# Designing a minibinder against archease

An exposed β-strand edge poses a chemical problem: its backbone offers hydrogen bonds, but water can supply those too, so a binder must also suit the surrounding side chains. On this archease from an Anaerolineales bacterium, the strand lay among nonpolar patches and acidic residues. All structures and binding outcomes here were computed, not measured.

Target sequence: MPTISPADCTYETFDHKAQIGLRLEAATGGDLFTCAGLALFELIQPAPADTAVSPPRSVGAAETADWRQVALSADDPESLLVAWLDALLNLHATTGLLFRRYNVVAWEPTFIEATVMGDTPERPSAPRIRAVTHHELEVVQTAGSWQARVFFDVFEA

Starting binder, 65 residues: REEEEYEVTQEEAERIMAEFREMARERERERRRRGRRRGSGGRAYVLQIVPDNEDPPRLIFRRLR

Backbone model:
């Protein structure tokens, strides 16, 4: 069974009023989308304080029955990214799970097929992310890498 | 934006998946010929397959506008 560790990617977040921006970079589109999902769930429930991002641990179990299969088609790469994050938010809203394990089966600029596995939260979390938006949305490929920028609407604290 | 969602059979899900891949191949051919990216807000479609150890498996199709 694939055990998803952090993709080979970097991301950063930034606040702007009632929005949070996310900027991503990865060598492949599959890593880009995996990283987008990981970043989303870090925003939803950050790791406890005093947690450096540890080296990936094998959190593997042969639990394929617990994976959710998701396939998406979109007219352009930006719409695909929004649909991806929206699907993950929808899964979180309906199951309460935090989706931190990913296996991207296939990726193209306008198509993704993946399985995602949710973890039971150890503590309750208030809803923070209201929706993914099209504000300044961008997905581009440059010199052998993929980069993206996307914003989320957030609930006020 | 969630517009409409409904349950599909396994056969319908497989057909939808094949359709998604074919559309992606067509879009990639067009992009290689022209390469233009204009505007945003294109359509998107989601197929979710939720494993169920009871019958029937829940296969949910959603169309996003």
């Amino acid at each position: 069974m694939p055990t998803i560790s952090p993709a080979d990617c970097t991301y950063e977040t930034f606040d702007h009023k009632a929005q949070i921006g996310l900027r991503l970079e990865a060598a492949t589109g599959g890593d880009l989308f995996t990283c987008a999902g990981l970043a989303l769930f870090e925003l939803i429930q950050p790791a406890p304080a005093d947690t450096a991002v540890s080296p990936p641990r094998s959190v593997g179990a042969a639990e394929t029955a617990d994976w959710r299969q998701v396939a998406l088609s979109a007219d352009d790469p930006e719409s695909l990214l929004v649909a991806w994050l929206d699907a993950l938010l929808n899964l979180h809203a309906t199951t309460g799970l935090l989706f931190r394990r990913y296996n991207v089966v296939a990726w193209e600029p306008t198509f993704i097929e993946a399985t995602v596995m949710g973890d039971t939260p150890e503590r309750p979390s208030a809803p923070r992310i209201r929706a993914v938006t099209h504000h300044e949305l961008e997905v581009v490929q440059t010199a052998g890498s993929w980069q993206a920028r996307v914003f989320f609407d957030v609930f006020e604290a | 934006r969630e517009e409409e969602e409904y349950e599909v059979t396994q056969e319908e899900a497989e057909r939808i998946m094949a359709e998604f891949r074919e559309m992606a191949r067509e879009r990639e051919r067009e992009r290689r010929r022209r390469g233009r990216r204009r505007g945003s807000g294109g359509r998107a479609y989601v197929l979710q397959i939720v494993p169920d150890n009871e019958d029937p498996p829940r296969l949910i199709f959603r169309r996003l506008r």

The binder's second strand paired with the target strand running through Q69, A71 and S73, while its helix lay across target F111.

## Round 1

There was reason to expect that E to V at position 28 with L to I at position 47 weakened binding. The variant could not be placed reliably. Binder E28 had only grazed target P109, whereas L47 had paired with the backbone of target A71. Branching near the backbone may have disturbed that pairing, but the edits were not separated.

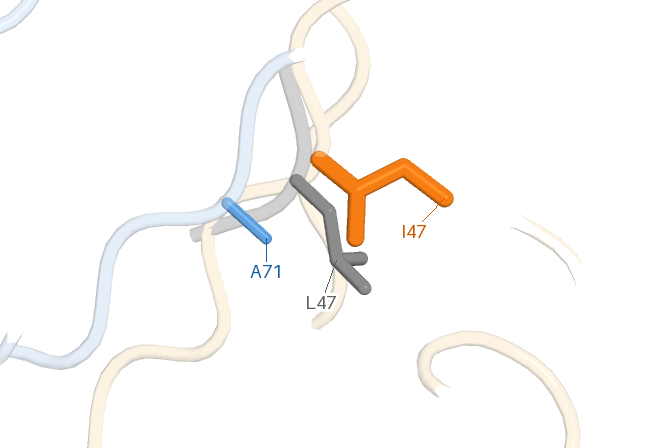
L to I at binder position 47 beside target A71, with the old side chain gray, the new one orange and target residues blue. The close-ups each come from a single predicted structure, whose polar contacts are dashed; the text counts only contacts that most of the models share.

## Round 2

Predicted binding deteriorated after E to K at position 28, L to F at 47 and V to A at 50. Placement was again uncertain. Alanine offered less surface than binder V50 had laid against target R68, though the edits at 28 and 47 could equally have been responsible.

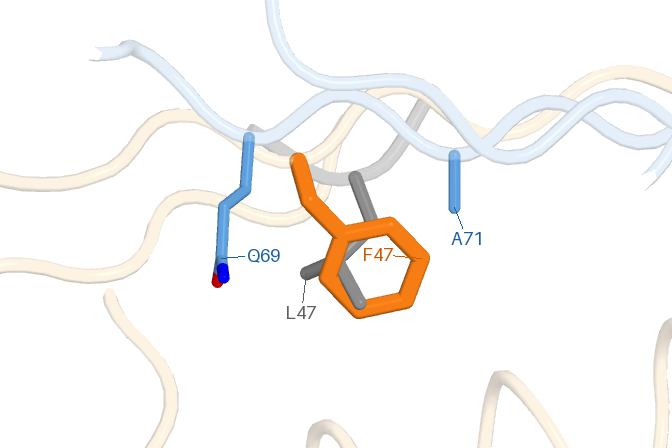
L to F at position 47, overlaid on the earlier pose, with target Q69 and A71.

## Round 3

With R to A at position 21, R to F at 43 and A to R at 44, the modelled interaction lost strength. No dependable arrangement emerged. The edits removed the arginines that formed salt bridges with target E113 and D75, and put a long, charged side chain where alanine had met target A74. Any of these could have hurt.

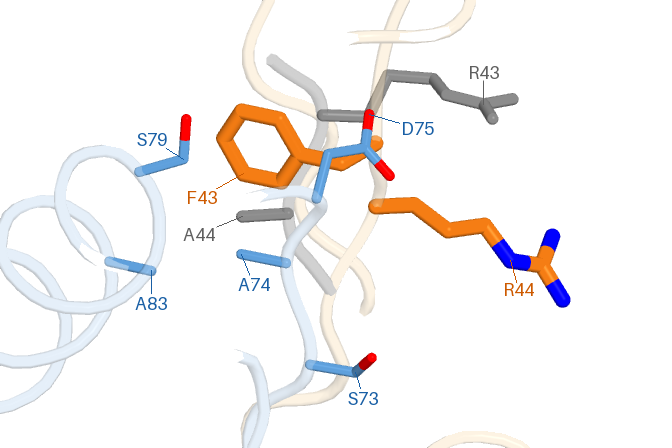
R to F at position 43 and A to R at 44, near target A74, D75 and S79.

## Round 4

The edit V to L at position 46 enhanced predicted binding and was carried forward. Both residues touched target L72, and leucine's longer reach plausibly fitted this nonpolar spot better. Elsewhere, binder R27 gained a hydrogen bond to target T110, and binder R62 left target N90.

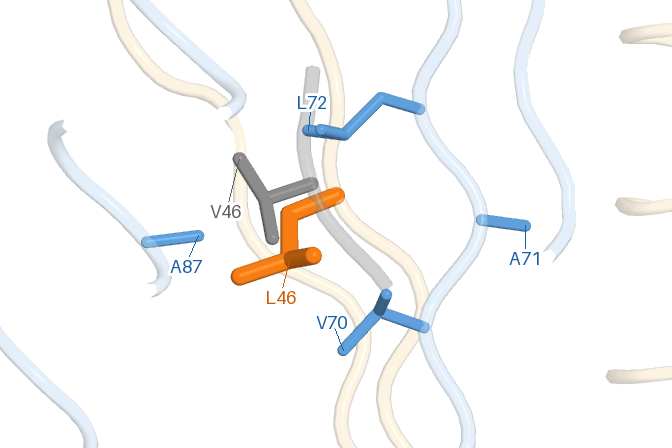
V to L at position 46, with target V70, L72 and A87.

## Round 5

Following P to F at position 51, the binder was expected to hold about as tightly as the best design so far. Proline had rested against target R68; phenylalanine merely brushed target W67 and Q69, apparently finding no pocket. Helix contacts shifted both ways, and proline stayed.

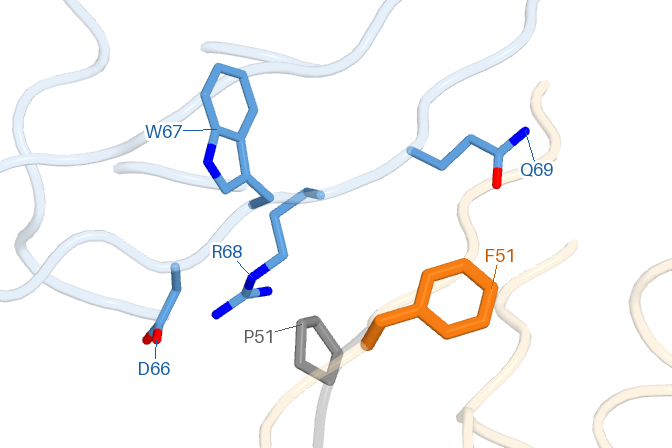
P to F at position 51, with target W67, R68 and Q69.

## Round 6

For E to Q at position 14, F to W at 20 and Q to L at 48, expected binding was far stronger. All were kept. Binder position 14 made no lasting contact either way. W20 covered the same target residues as phenylalanine (A71, L72, S73 and F111) with a broader ring. Binder Q48 had skimmed target Q69 and L91, whereas L48 settled against target R68 and L91, and binder L46 now reached target A87. Greater nonpolar burial was a likely explanation, although no edit was isolated.

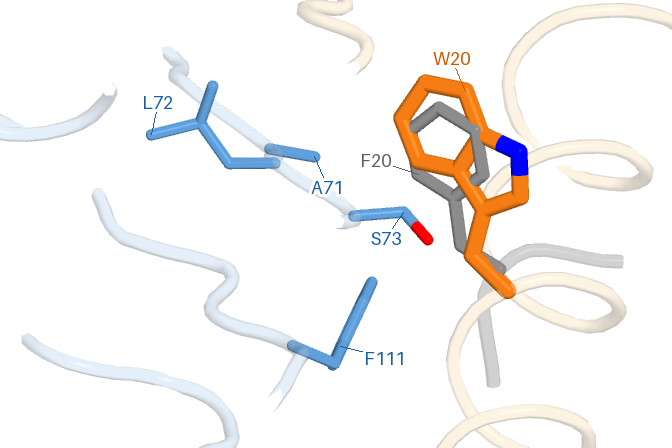
F to W at position 20, with target A71, L72, S73 and F111.

## Round 7

There was reason to expect that S to A at position 40 made binding neither stronger nor weaker. Serine's faint contacts with target D76 and H134 disappeared, suggesting that its hydroxyl contributed little at this stage. The edit was not kept.

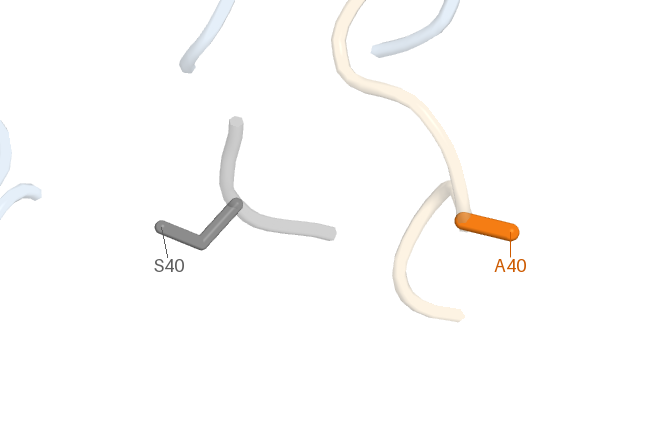
S to A at position 40, with the old binder overlaid on the new pose and no target residue close enough to draw.

## Round 8

After R to H at position 25, E to D at 28 and L to W at 48, computed binding deteriorated. Binder H25 traded arginine's salt bridge with target E108 for a hydrogen bond, and D28 brought negative charge near that same glutamate. Binder W48 kept target L91 but exchanged R68 for V70 and A87. Repulsion or excess bulk may have outweighed the new contacts.

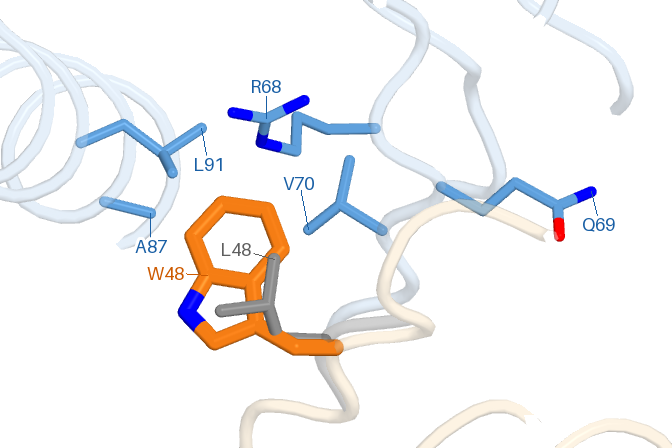
L to W at position 48, with target R68, V70, A87 and L91.

## Round 9

With R to L at position 25 and D to S at 52, the predicted interaction kept its strength. Leucine still leaned on target E108 without a salt bridge, and serine gave up a marginal contact with target W67. That salt bridge therefore seemed dispensable. Neither edit was adopted.

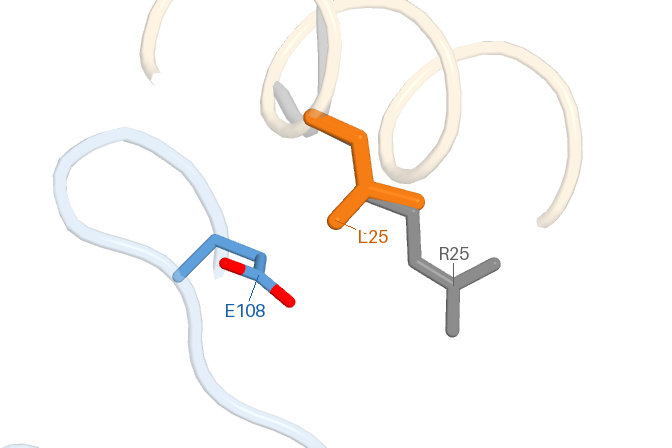
R to L at position 25, beside target E108.

## Round 10

The edits R to Q at position 43 and L to M at 64 preserved predicted binding. Glutamine lost the salt bridge to target D75 but retained the backbone hydrogen bonds, which need no charged side chain. Methionine shifted from target S79 and V82 to V82 and A83, and its backbone bonded to target H134. The best design so far stood.

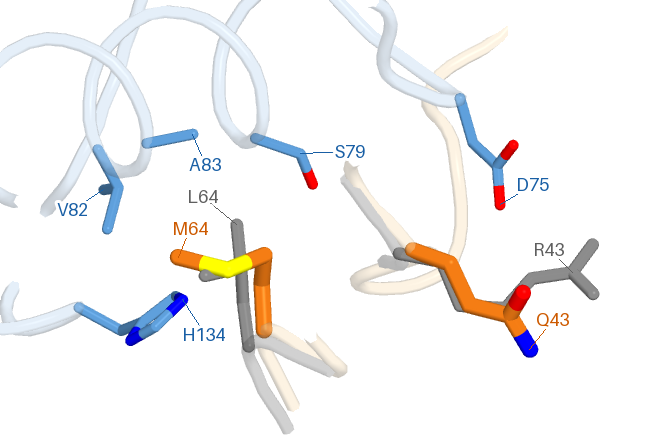
L to M at position 64 and R to Q at 43, with target D75, V82, A83 and H134.

## Round 11

Following W to Y at position 20, R to L at 27 and L to M at 46, the binder was predicted to hold far less tightly. Its position became uncertain. Leucine could not reproduce binder R27's hydrogen bonds to target T110 and the A74 backbone, and both nonpolar contacts with target L72 were altered at once, so the cause remained unresolved.

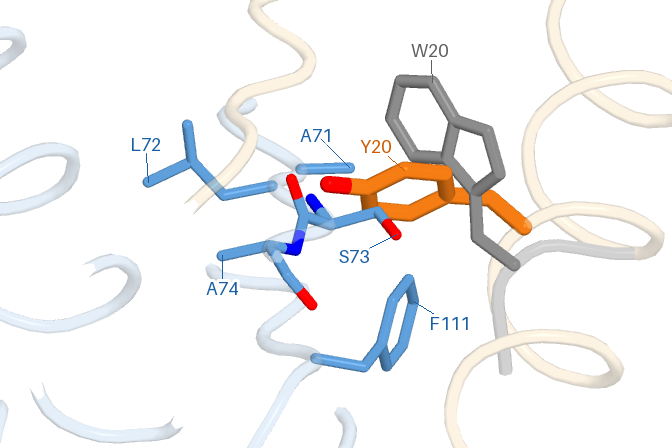
W to Y at position 20, overlaid on the earlier pose, with target A71, L72, S73 and F111.

## Round 12

For W to M at position 20, L to A at 47 and I to L at 49, expected binding was far weaker. No trustworthy complex resulted. Methionine lacked the flat ring that had lain on target F111. The other edits changed residues paired with target A71 and Q69, and alanine, a poor strand former, may have loosened that pairing.

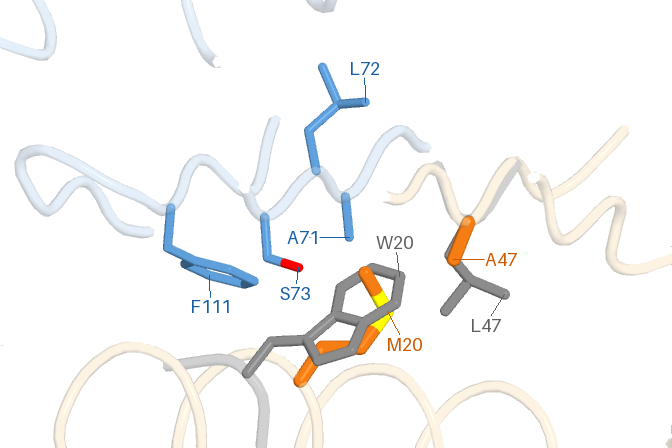
W to M at position 20 and L to A at 47, with target A71, L72, S73 and F111.

## Round 13

There was reason to expect that W to F at position 20 with V to S at 50 made binding much weaker. Phenylalanine retained tryptophan's partners, but serine hardly reached target R68. Binder M17 lost target E113, and binder R21 left target A106 and F111 while gaining a salt bridge to E113. The smaller ring may have seated the helix less well.

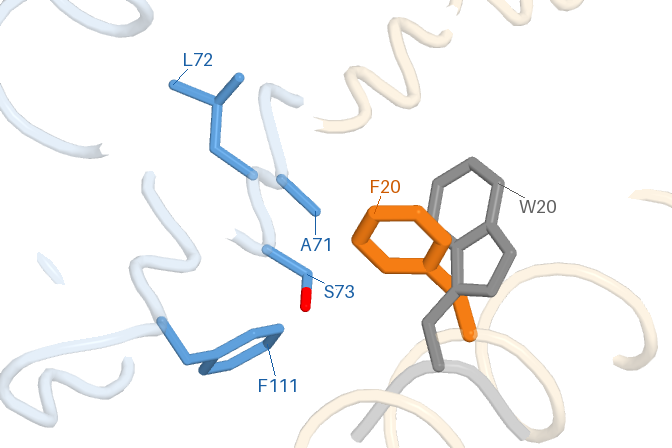
W to F at position 20, with the old binder overlaid on the new pose, beside target A71, L72, S73 and F111.

## Round 14

Predicted binding improved after G to T at position 41 and V to S at 50, and both were carried forward. Glycine had hovered near target S79 and H134; threonine hydrogen-bonded to target D75, though binder G42 lost its backbone bond to S79. Serine again made only light contact. Its tolerance here suggested that the previous loss came mainly from replacing W20.

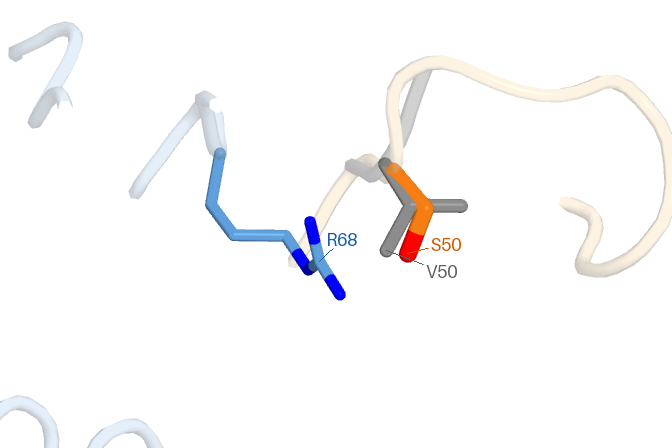
V to S at position 50, beside target R68.

## Round 15

With R to E at position 36, the modelled interaction matched the best design so far. Arginine's salt bridge to target E78 and hydrogen bond to the target V139 backbone vanished, and glutamate found no steady partner. These loop contacts seemed to add little, perhaps because they were exposed to water. Arginine remained.

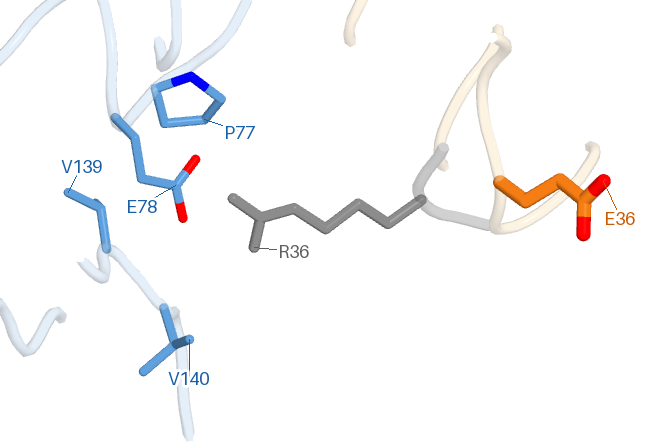
R to E at position 36, with target E78 and V139.

## Round 16

The edits R to P at position 38, R to K at 43 and L to Y at 64 enhanced predicted binding and were kept. Binder position 38 had no stable contact before or after, and K43 gave up arginine's bonds to target D75. Tyrosine lay along target V82, A83 and D86, hydrogen-bonding to D86, which suited a partly nonpolar, partly acidic helix face. Binder S40 and T41 gained hydrogen bonds to target S79 and D76, respectively. Tyrosine, a reshaped loop or both could explain the gain.

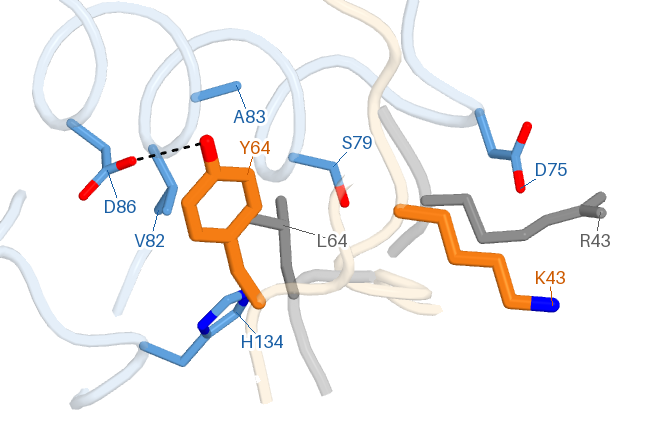
L to Y at position 64 and R to K at 43, with target D75, V82, A83 and D86.

## Round 17

Following Q to R at position 10, W to F at 20 and A to I at 44, the binder was expected to hold less tightly. Binder position 10 stayed clear of the target, and F20 lost target L72 and S73. Isoleucine added target A83 to alanine's contact with A74, but binder T41 lost its bonds to target D76, possibly because the extra bulk displaced the loop.

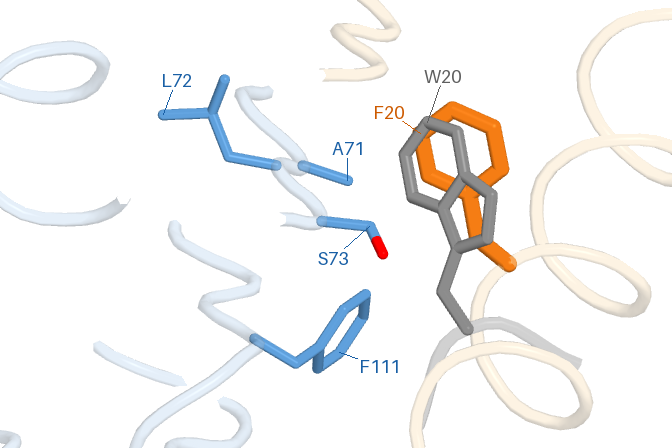
W to F at position 20, with target A71, L72, S73 and F111.

## Round 18

For W to F at position 20 and A to I at 44, expected binding was far weaker than for the best design so far. Binder F20 lost target A71 and L72, I44 met target A83 instead of A74, and binder S40 and T41 lost hydrogen bonds to target S79 and D76. The contacts did not explain why the loss was milder with R10 present.

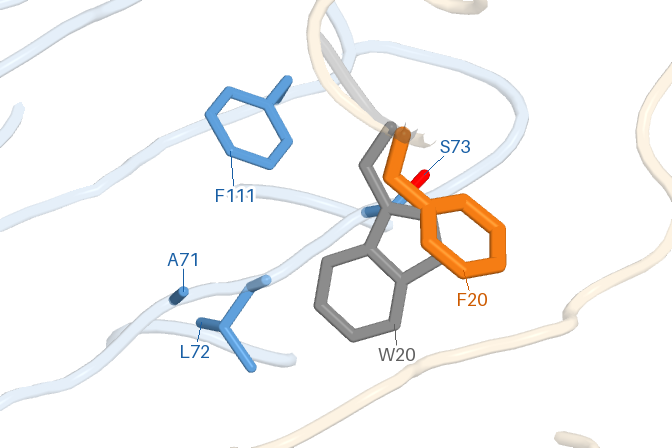
W to F at position 20, beside target A71, L72, S73 and F111.

## What the target wants

The best design overall came from round 16 and combined the edits of rounds 4, 6, 14 and 16. Its interface was modelled with confidence, and its predicted binding far exceeded the starting design's.

Final sequence: REEEEYEVTQEEAQRIMAEWREMARERERERRRRGRRPGSTGKAYLLLISPDNEDPPRLIFRRYR

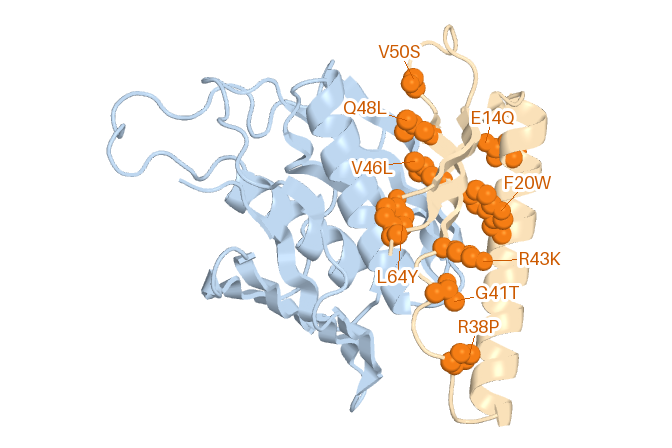
The final complex, with the target pale blue, the binder pale orange and side chains that differ from the start as orange spheres.

The predictions favored a binder strand paired through Y45, L47 and I49 with target S73, A71 and Q69, flanked by nonpolar side chains. Leucine suited binder position 46, against target L72 and A87, and position 48, against target R68 and L91. Tryptophan was preferred at 20, over target A71 and F111; every variant replacing it fared worse, although each carried other edits.

Around this core, the favored design placed hydroxyls near target carboxylates, with binder T41 at D75 and D76 and binder Y64 at D86, and kept R27 bonded to target A74 and T110. Salt bridges from binder positions 25, 36 and 43 appeared optional. On evidence from combined edits, the predictions argued against shrinking the ring at 20, replacing L47, or adding bulk at 44 or beyond leucine at 48.